The starting design was a helical minibinder of 92 residues, set against a class F sortase. Every structure and change in binding described here was predicted by computation, and none was measured.

Target sequence: MSVPSLGVSARVLGIRAHGGALIPPSNPSLVGWWSEGARPGAAKGSAIITGHTVHTGGGAFDDLEQLRAGDAVTVSTGKGTIRYSVVSVAVYRKGALAKQAARLFDQGVAGRLVLVTCEDWDGSKYLSNAVVIAKPVG

Starting binder: SREELEEFMNAVKAKSIFLIGPFDKEELLEELKFTAKELEERAKKRKGLNDEEFRRYLRELYKAIENGDVEKAIKYWDKVIEKAKRWVRENQ

Predicted starting complex, target first:
Amino acid sequence: MSVPSLGVSARVLGIRAHGGALIPPSNPSLVGWWSEGARPGAAKGSAIITGHTVHTGGGAFDDLEQLRAGDAVTVSTGKGTIRYSVVSVAVYRKGALAKQAARLFDQGVAGRLVLVTCEDWDGSKYLSNAVVIAKPVG
Amino acid sequence: SREELEEFMNAVKAKSIFLIGPFDKEELLEELKFTAKELEERAKKRKGLNDEEFRRYLRELYKAIENGDVEKAIKYWDKVIEKAKRWVRENQ
Repeated sequence: MSVPSLGVSARVLGIRAHGGALIPPSNPSLVGWWSEGARPGAAKGSAIITGHTVHTGGGAFDDLEQLRAGDAVTVSTGKGTIRYSVVSVAVYRKGALAKQAARLFDQGVAGRLVLVTCEDWDGSKYLSNAVVIAKPVG
Repeated sequence: SREELEEFMNAVKAKSIFLIGPFDKEELLEELKFTAKELEERAKKRKGLNDEEFRRYLRELYKAIENGDVEKAIKYWDKVIEKAKRWVRENQ
């Protein structure tokens, strides 16, 4: 996938959730697509891609929270390139994210892309997630 | 109502994920407890989902959470959510 405004170019791997948790690939330069949900480009559902924020650098989603409405995101698939435009960027505490999960990760909505990373390093752990919602561009 | 059923089905699919990224044991158990209680309450209205097996998985999940047993909590949550997903597939 590519996010030109952030200089991101990252390979996408399929990943599964365990115990309700989704963890990005161990290599911080890679991102993971939740393979149990909507595919990028699907007409229905939220395609969810997660990546690392590394407080010392090297994470694919280090600067995800800096995206603004209208910024471009592209996802390359075996069937072609899907173009998205950012609609919203928000930061949620992890407990608040869990309470919003049904809405943020809704698989019944019109097809969209949802990017998620960790945020707010406190010296020992990440307290929050940054969530970007993007919609297909015609 | 059909609309209520579809909302529940979509919620089950979405609730397969509620925690992203690295987290500690306490964070996982706290969110599992909240999410499991919410699913259990909604499942009571769904014919054929809230059977003895489903309730047993939930009881084991709550025990694991209370005991701080993350491995068992993950195991039984995965059983609970997979049974709900199967129910959704059968009722679409």

The loop after binder helix 1 formed the centre of the interface. Its backbone, at Phe18, Leu19 and Gly21, hydrogen-bonded to the target backbone at Gly20 and Leu22, while its Ile17 and Ile20 lay on a hydrophobic surface that included target Leu22 and Phe105. Helix 1 rested against target Ala102, Phe105 and Gln107, helix 2 reached target Lys99, and helix 4 covered target His18 and Gly19.

Each candidate carried binder mutations made in the parent sequence, meaning the best design up to that point, and was compared with it.

## Candidate 1

Within the binder, Leu32→Gln and Lys85→Asn increased predicted affinity for the target. Leu32, in helix 2, had only grazed target Gly19, whereas the glutamine amide hydrogen-bonded to that residue's backbone. In helix 4, Asn85 gave up the lysine's salt bridge to target Glu36. The new hydrogen bond may have outweighed that loss, although the mutations were not tested separately. Both entered the parent sequence.

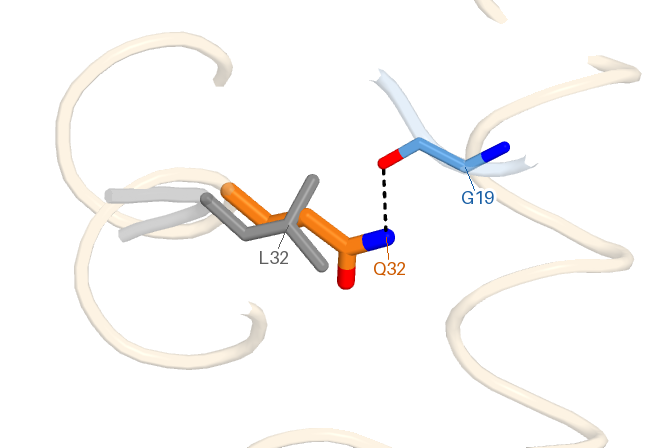
Leu32→Gln, with the old side chain in gray, the new one in orange and target Gly19 in blue. Only one of the repeated predictions is pictured each time, with dashes for its possible hydrogen bonds; the text follows the consensus of the predictions, so the two can differ.

## Candidate 2

The Glu7→Ala and Phe18→Thr mutant looked like a large step backward in predicted binding. Glu7, in helix 1, had made no lasting target contact, while Phe18 had lain against target Gly20 and Ala98. Suspicion therefore fell on the loop mutation, but the mutant could not be placed reliably on the target, leaving no new contacts to examine.

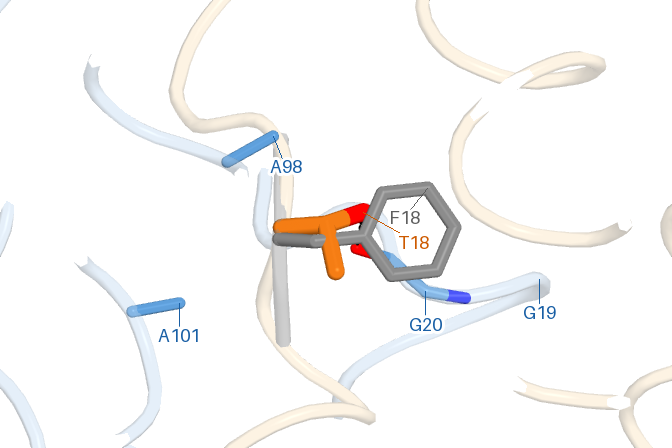
Phe18→Thr, shown with target Gly19, Gly20, Ala98 and Ala101.

## Candidate 3

Following Phe18→Asn and Gly21→Arg, the modelled complex showed severely impaired binding. Both loop positions had formed backbone hydrogen bonds, to target Gly20 and Leu22 respectively, and no trustworthy arrangement emerged for the mutant. Glycine permits backbone shapes and close approaches that arginine does not, so the loop may have been distorted, though either mutation could have been responsible.

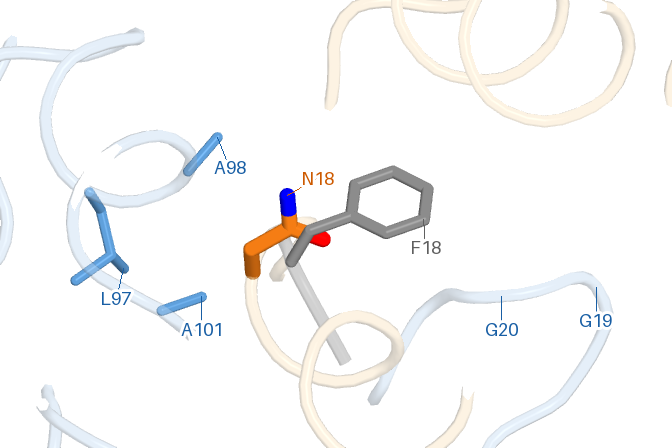
Phe18→Asn, shown with target Gly19, Gly20, Leu97, Ala98 and Ala101.

## Candidate 4

With Ala11→Tyr and Trp77→Phe, predicted affinity went up. Position 11, in helix 1, had no persistent target contact before or after. In helix 4, the smaller ring of Phe77 covered target Gly19 and Gly20 as tryptophan had, and neighbouring binder Asp78 gained contact with target His18. The helix perhaps settled more comfortably, but the contacts explained little. Both mutations were carried forward.

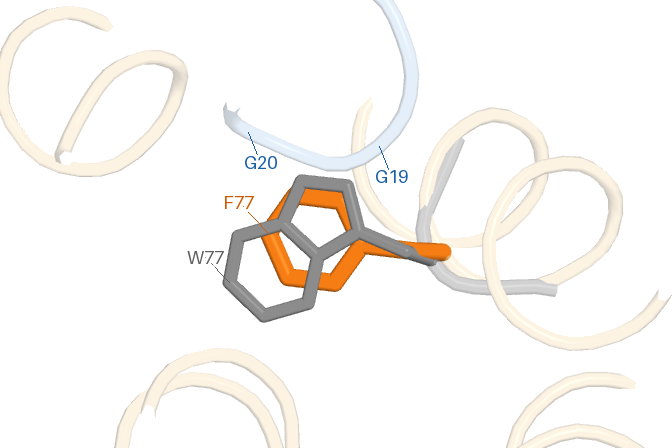
Trp77→Phe beside target Gly19 and Gly20.

## Candidate 5

The expected effect of Leu19→Met and Ile20→Tyr was weaker binding. In the loop, Met19 preserved the leucine's contacts, and Tyr20 still met target Leu22, Leu97, Phe105 and Val116. Nearby, however, binder Ile17 lost target Phe105, and a backbone hydrogen bond to target Lys94 shifted from binder Pro22 to Tyr20. Accommodating the larger ring may have displaced its neighbours.

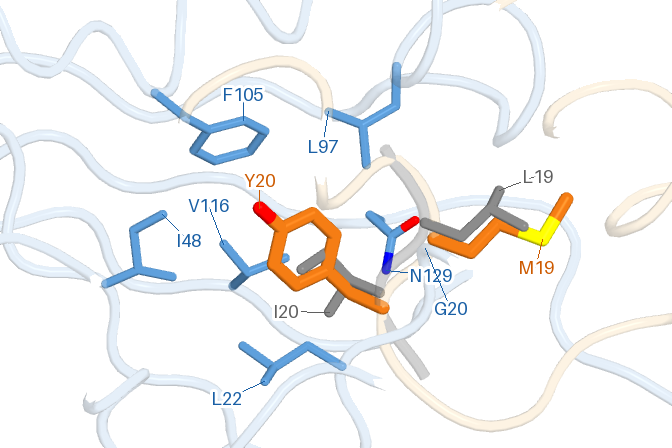
Ile20→Tyr and Leu19→Met, with target residues including Leu22, Leu97, Phe105 and Val116.

## Candidate 6

Together, Lys13→Arg and Phe18→Tyr greatly decreased the binder's predicted affinity. Arg13, in helix 1, stayed against target Gln107, and Tyr18 kept the phenylalanine's contacts while adding a hydrogen bond to the backbone of target Gly19. Elsewhere, binder Glu6 lost its salt bridge to target Lys44, and binder Ile17 left target Ala17. The local gain may have come at the expense of the overall fit.

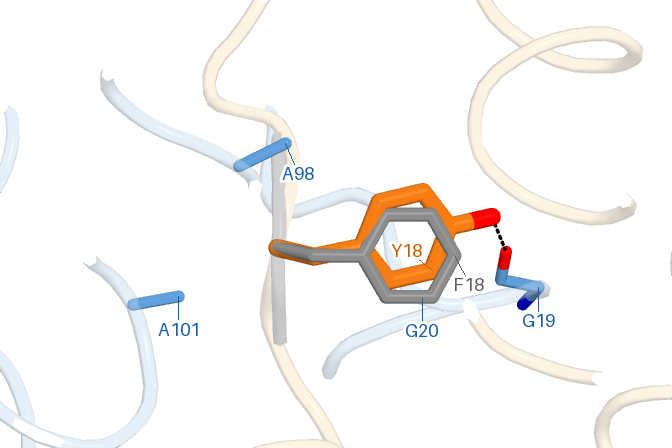
Phe18→Tyr near target Gly19, Gly20, Ala98 and Ala101.

## Candidate 7

The Phe18→Trp and Leu19→Ile mutant looked like a major setback for computed binding. Both loop residues retained their backbone hydrogen bonds and packing partners, although binder Phe77 lost touch with target Gly20. A bulky indole or a β-branched isoleucine could have strained the loop, but the contacts did not account for so large a drop.

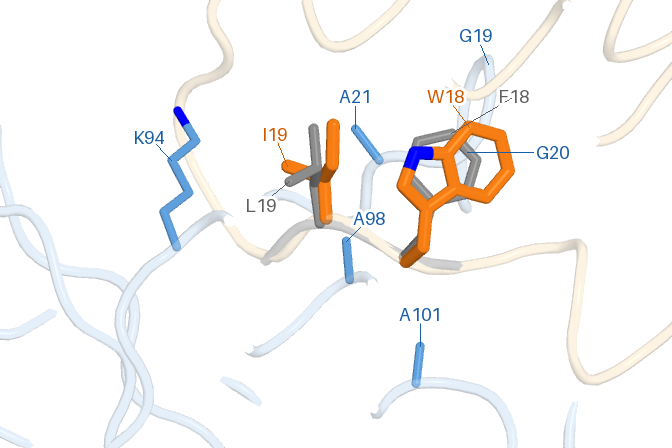
Phe18→Trp and Leu19→Ile, with target residues including Gly19, Gly20, Ala21 and Ala98.

## Candidate 8

After Asn10→Ser and Asp78→Ser, the complex showed much poorer predicted binding. In helix 1, Ser10 replaced simple contact with target Gly108 by hydrogen bonds to that residue's backbone and to target Asp106. In helix 4, the short Ser78 lost the aspartate's hydrogen bond to target Gly19 and its contact with target His18. Those losses, along with that of the salt bridge from binder Glu6, plausibly outweighed the gains.

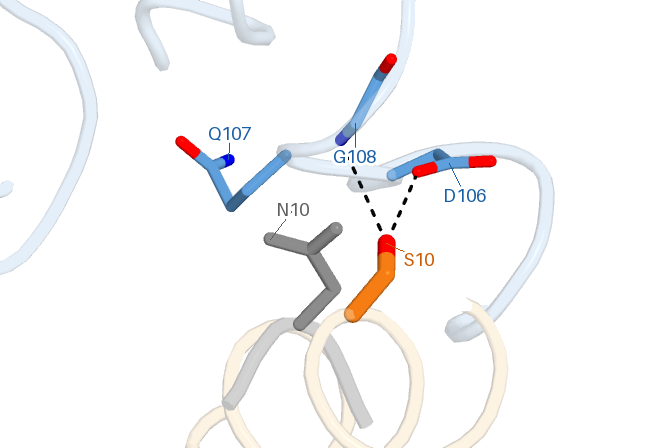
Asn10→Ser beside target Asp106, Gln107 and Gly108.

## Candidate 9

For Glu31→Lys and Gln32→His, both in helix 2, computed affinity went down. Lys31 remained against target Ala98, and His32 maintained the hydrogen bond to target Gly19, while binder Phe77 slipped off target Gly20. A positive charge may have been unwelcome near target Lys94 and Lys99, or the histidine ring may have crowded its surroundings. The contacts did not settle the matter.

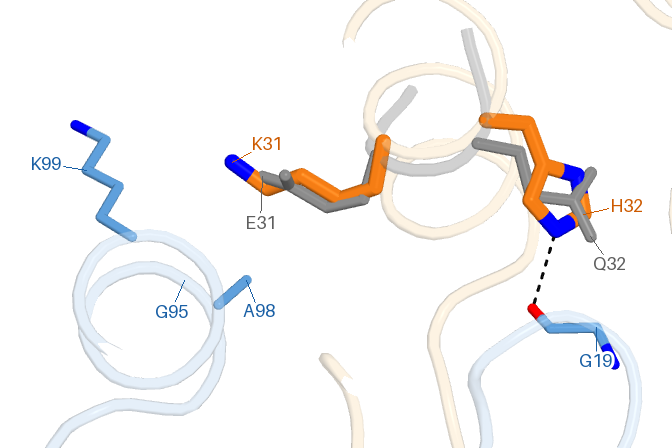
Glu31→Lys and Gln32→His, with target Gly19, Gly95, Ala98 and Lys99.

## Candidate 10

The predicted effect of Pro22→Tyr and Phe77→Ser was far weaker binding. In the loop, Tyr22 reached target His52, Cys118 and Tyr126 but lost the backbone hydrogen bond to target Lys94. In helix 4, Ser77 touched target Gly19 but no longer Gly20. Proline restrains a loop and phenylalanine offers a broad packing surface, and the new contacts apparently could not compensate for removing both.

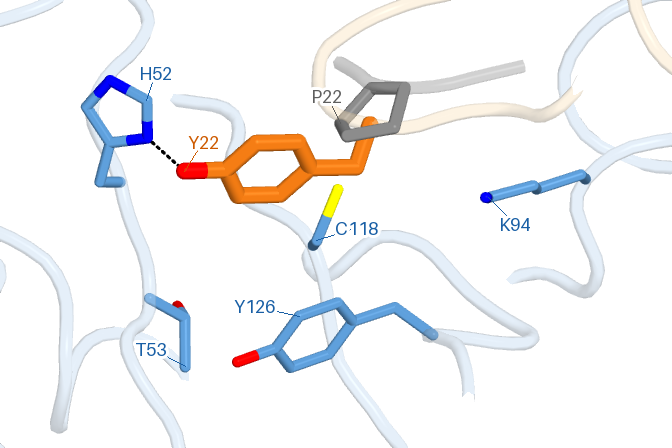
Pro22→Tyr among target His52, Thr53, Lys94, Cys118 and Tyr126.

## Candidate 11

Introducing Asn10→Lys and Ile74→Tyr sharply decreased the binder's modelled affinity. Asn10, in helix 1, had rested on target Gly108, and Ile74, in helix 4, on target His18 and Gly19. Either larger side chain might have collided with the target, but this remained conjecture because the mutant's placement was too uncertain to interpret.

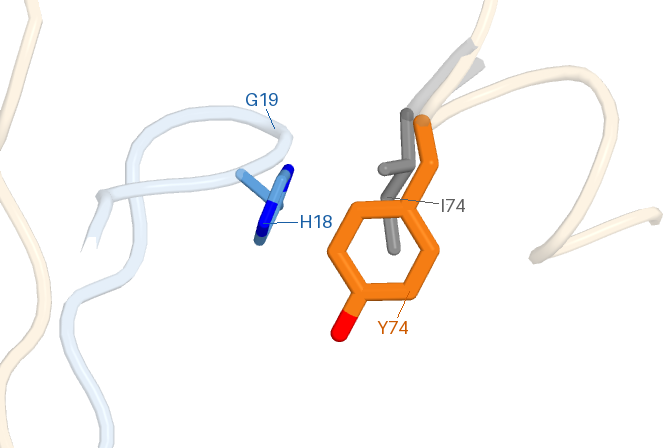
Ile74→Tyr, shown with target His18 and Gly19.

## Candidate 12

The Asn10→Thr and Glu27→Asn mutant looked like a step backward in the predictions. Thr10 only brushed target Asp106, Gln107 and Gly108, where asparagine had sat against the glycine. In helix 2, Glu27 had contacted target Lys94 and hydrogen-bonded to the backbone of target Gly95, and the shorter, neutral asparagine did neither. Loosening at either site could have explained the decline.

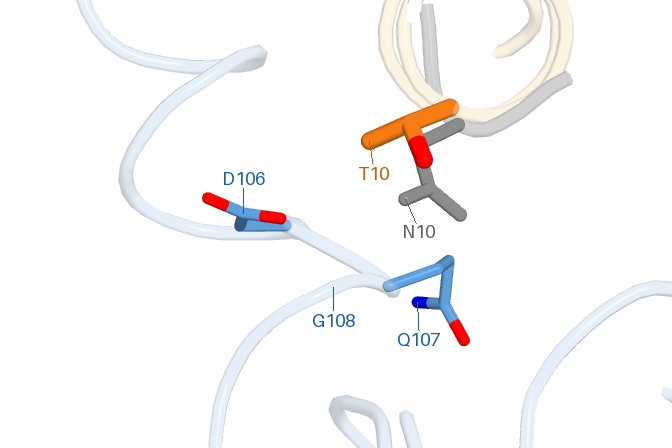
Asn10→Thr beside target Asp106, Gln107 and Gly108.

## Candidate 13

Following Phe18→Tyr and Leu28→His, predicted binding was greatly impaired. Tyr18 in the loop and His28 in helix 2 each added a hydrogen bond to the backbone of target Gly19, which Leu28 had only skimmed. Meanwhile, binder Ile17 lost target Ala17, and binder Asp78 lost target His18. Tyr18 had now fared badly with different partner mutations, suggesting that it was the liability.

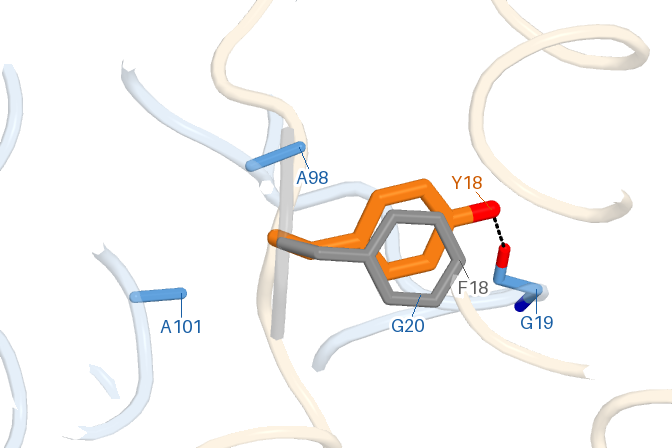
Phe18→Tyr, shown with target Gly19, Gly20, Ala98 and Ala101.

## Candidate 14

With Phe18→Ala and Asn85→Lys, predicted affinity rose sharply. Ala18 gave up contact with target Ala98 but kept the backbone hydrogen bond to target Gly20. The restored Lys85, in helix 4, came only into marginal contact with target Glu36.

Helix 1 engaged more fully: its Tyr11 met target Ala102, its Ala14 met target Phe105, and its Lys15 hydrogen-bonded to the backbone of target Ala98. Replacing the ring with a methyl group may have let this helix settle closer, although the alanine's contribution was not isolated. Both mutations passed into the parent sequence.

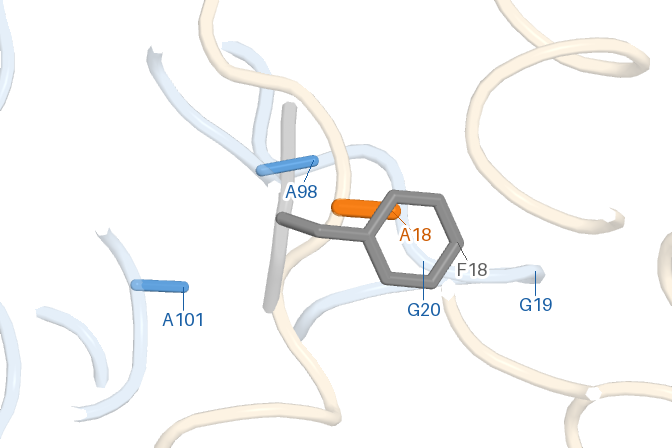
Phe18→Ala near target Gly19, Gly20, Ala98 and Ala101.

## Candidate 15

The expected result of Ala14→Met and Ile20→Gln was much weaker binding. Met14 still met target Ala102 and Phe105, but its helix 1 neighbours Tyr11, Lys13 and Lys15 all lost contacts, as though it had propped the helix away. Gln20 lost target Thr50 and placed a polar amide among hydrophobic side chains, where shedding water was probably costly.

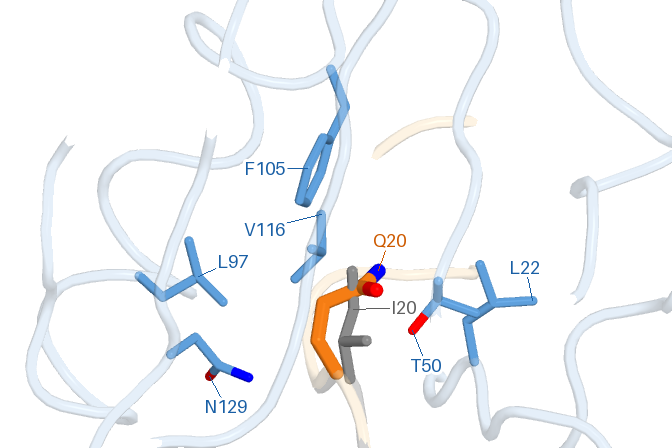
Ile20→Gln among target Leu22, Thr50, Leu97, Phe105, Val116 and Asn129.

## Candidate 16

Within the binder, Leu19→Tyr and Glu31→Ile left predicted affinity about the same. Tyr19 kept the loop's backbone hydrogen bonds and added contact with target Ala21, while Ile31 sat more firmly than glutamate against target Lys94 and Ala98. Losses elsewhere, including binder Ile20's contact with target Leu22, may have cancelled these gains. The parent sequence was retained.

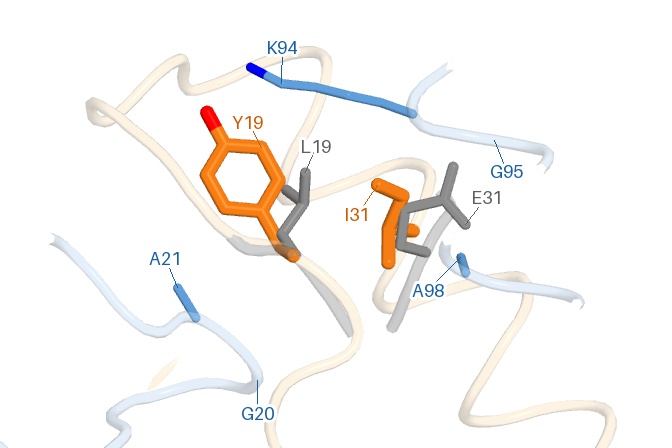
Leu19→Tyr and Glu31→Ile, with target Gly20, Ala21, Lys94, Gly95 and Ala98.

## Candidate 17

The Asn10→Tyr and Glu31→Ser mutant looked roughly level with the parent sequence in predicted binding. Tyr10 lay on target Gln107 and Gly108 as asparagine had, and Ser31 stayed at the fringe of target Lys94 and Ala98. Binder Glu6 lost its salt bridge to target Lys44, suggesting that this pairing was dispensable here. Neither mutation was kept.

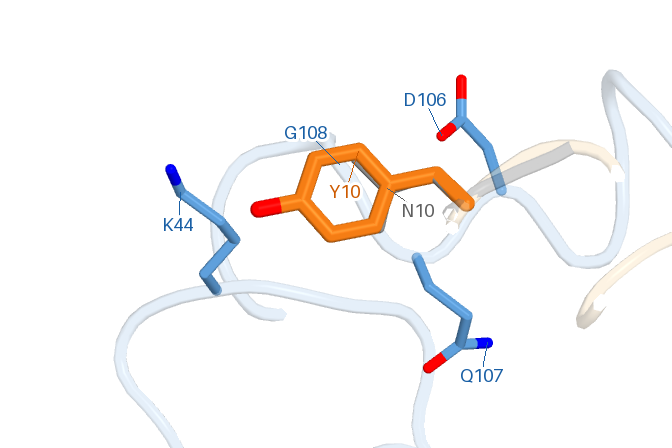
Asn10→Tyr, shown with target Lys44, Asp106, Gln107 and Gly108.

## Candidate 18

Following Ala18→His and Phe34→Leu, the modelled complex bound far less well. His18 reached target Ala98, as phenylalanine once had, while binder Lys15 lost its hydrogen bond there and binder Tyr11 left target Ala102. In helix 2, Leu34 failed to maintain the aromatic ring's contacts with target Ala98 and Lys99. Renewed crowding by the loop and lost packing by the helix were both plausible causes.

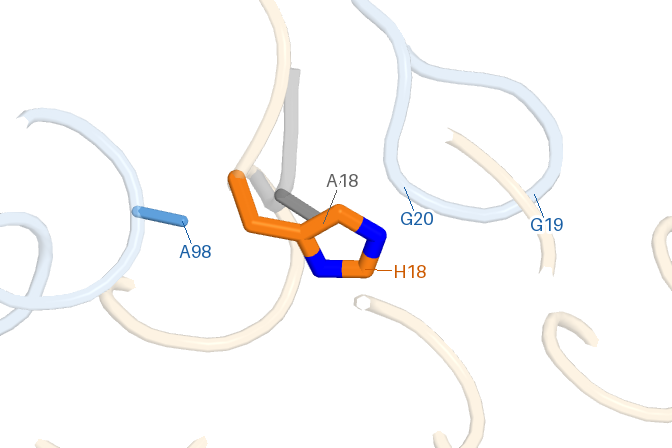
Ala18→His near target Gly19, Gly20 and Ala98.

## What the predictions favored

Candidate 14 was the best design overall, with far better predicted binding than the start. It differed by Ala11→Tyr, Phe18→Ala, Leu32→Gln and Trp77→Phe, position 85 having returned to lysine.

Final binder: SREELEEFMNYVKAKSIALIGPFDKEELLEEQKFTAKELEERAKKRKGLNDEEFRRYLRELYKAIENGDVEKAIKYFDKVIEKAKRWVRENQ

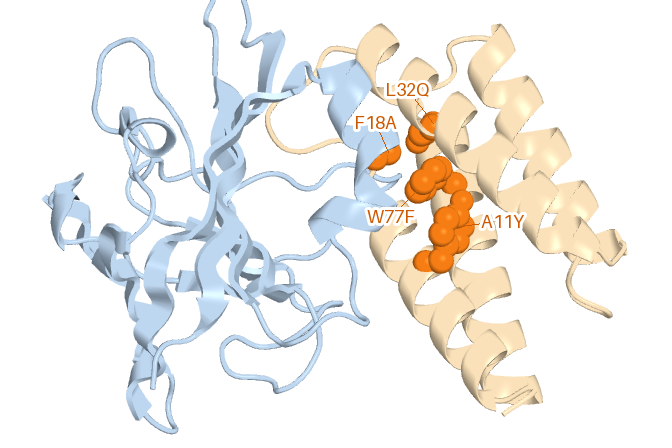
The final complex, with the target in pale blue, the binder in pale orange and side chains that differ from the start as orange spheres.

Because mutations came in pairs, preferences at single positions remained inferences. The predictions favored a binder loop whose backbone at positions 18, 19 and 21 paired with target Gly20 and Leu22, with aliphatic Ile17 and Ile20 on the hydrophobic surface and Gly21 and Pro22 preserved. Small, nonpolar alanine fared best at binder position 18. Size alone was not a sufficient guide, since candidates with threonine or asparagine there did far worse than their phenylalanine parent.

Around the loop, the predictions favored polar Gln32 and Asp78 on the binder for hydrogen bonding to the backbone of target Gly19, with hydrophobic Ile74 and Phe77 packed alongside. A small binder Ala14 and an aromatic Phe34 suited the target's helical surface. Binder positions 10, 19 and 31 tolerated some substitutions without a net gain.

The changes to avoid, by these predictions, were polar groups or large rings at binder position 18, tyrosine or glutamine at 20, added bulk at 14, 21 or 74, and trimming 77 or 78 to serine. An added hydrogen bond often failed to help when the surrounding fit was lost.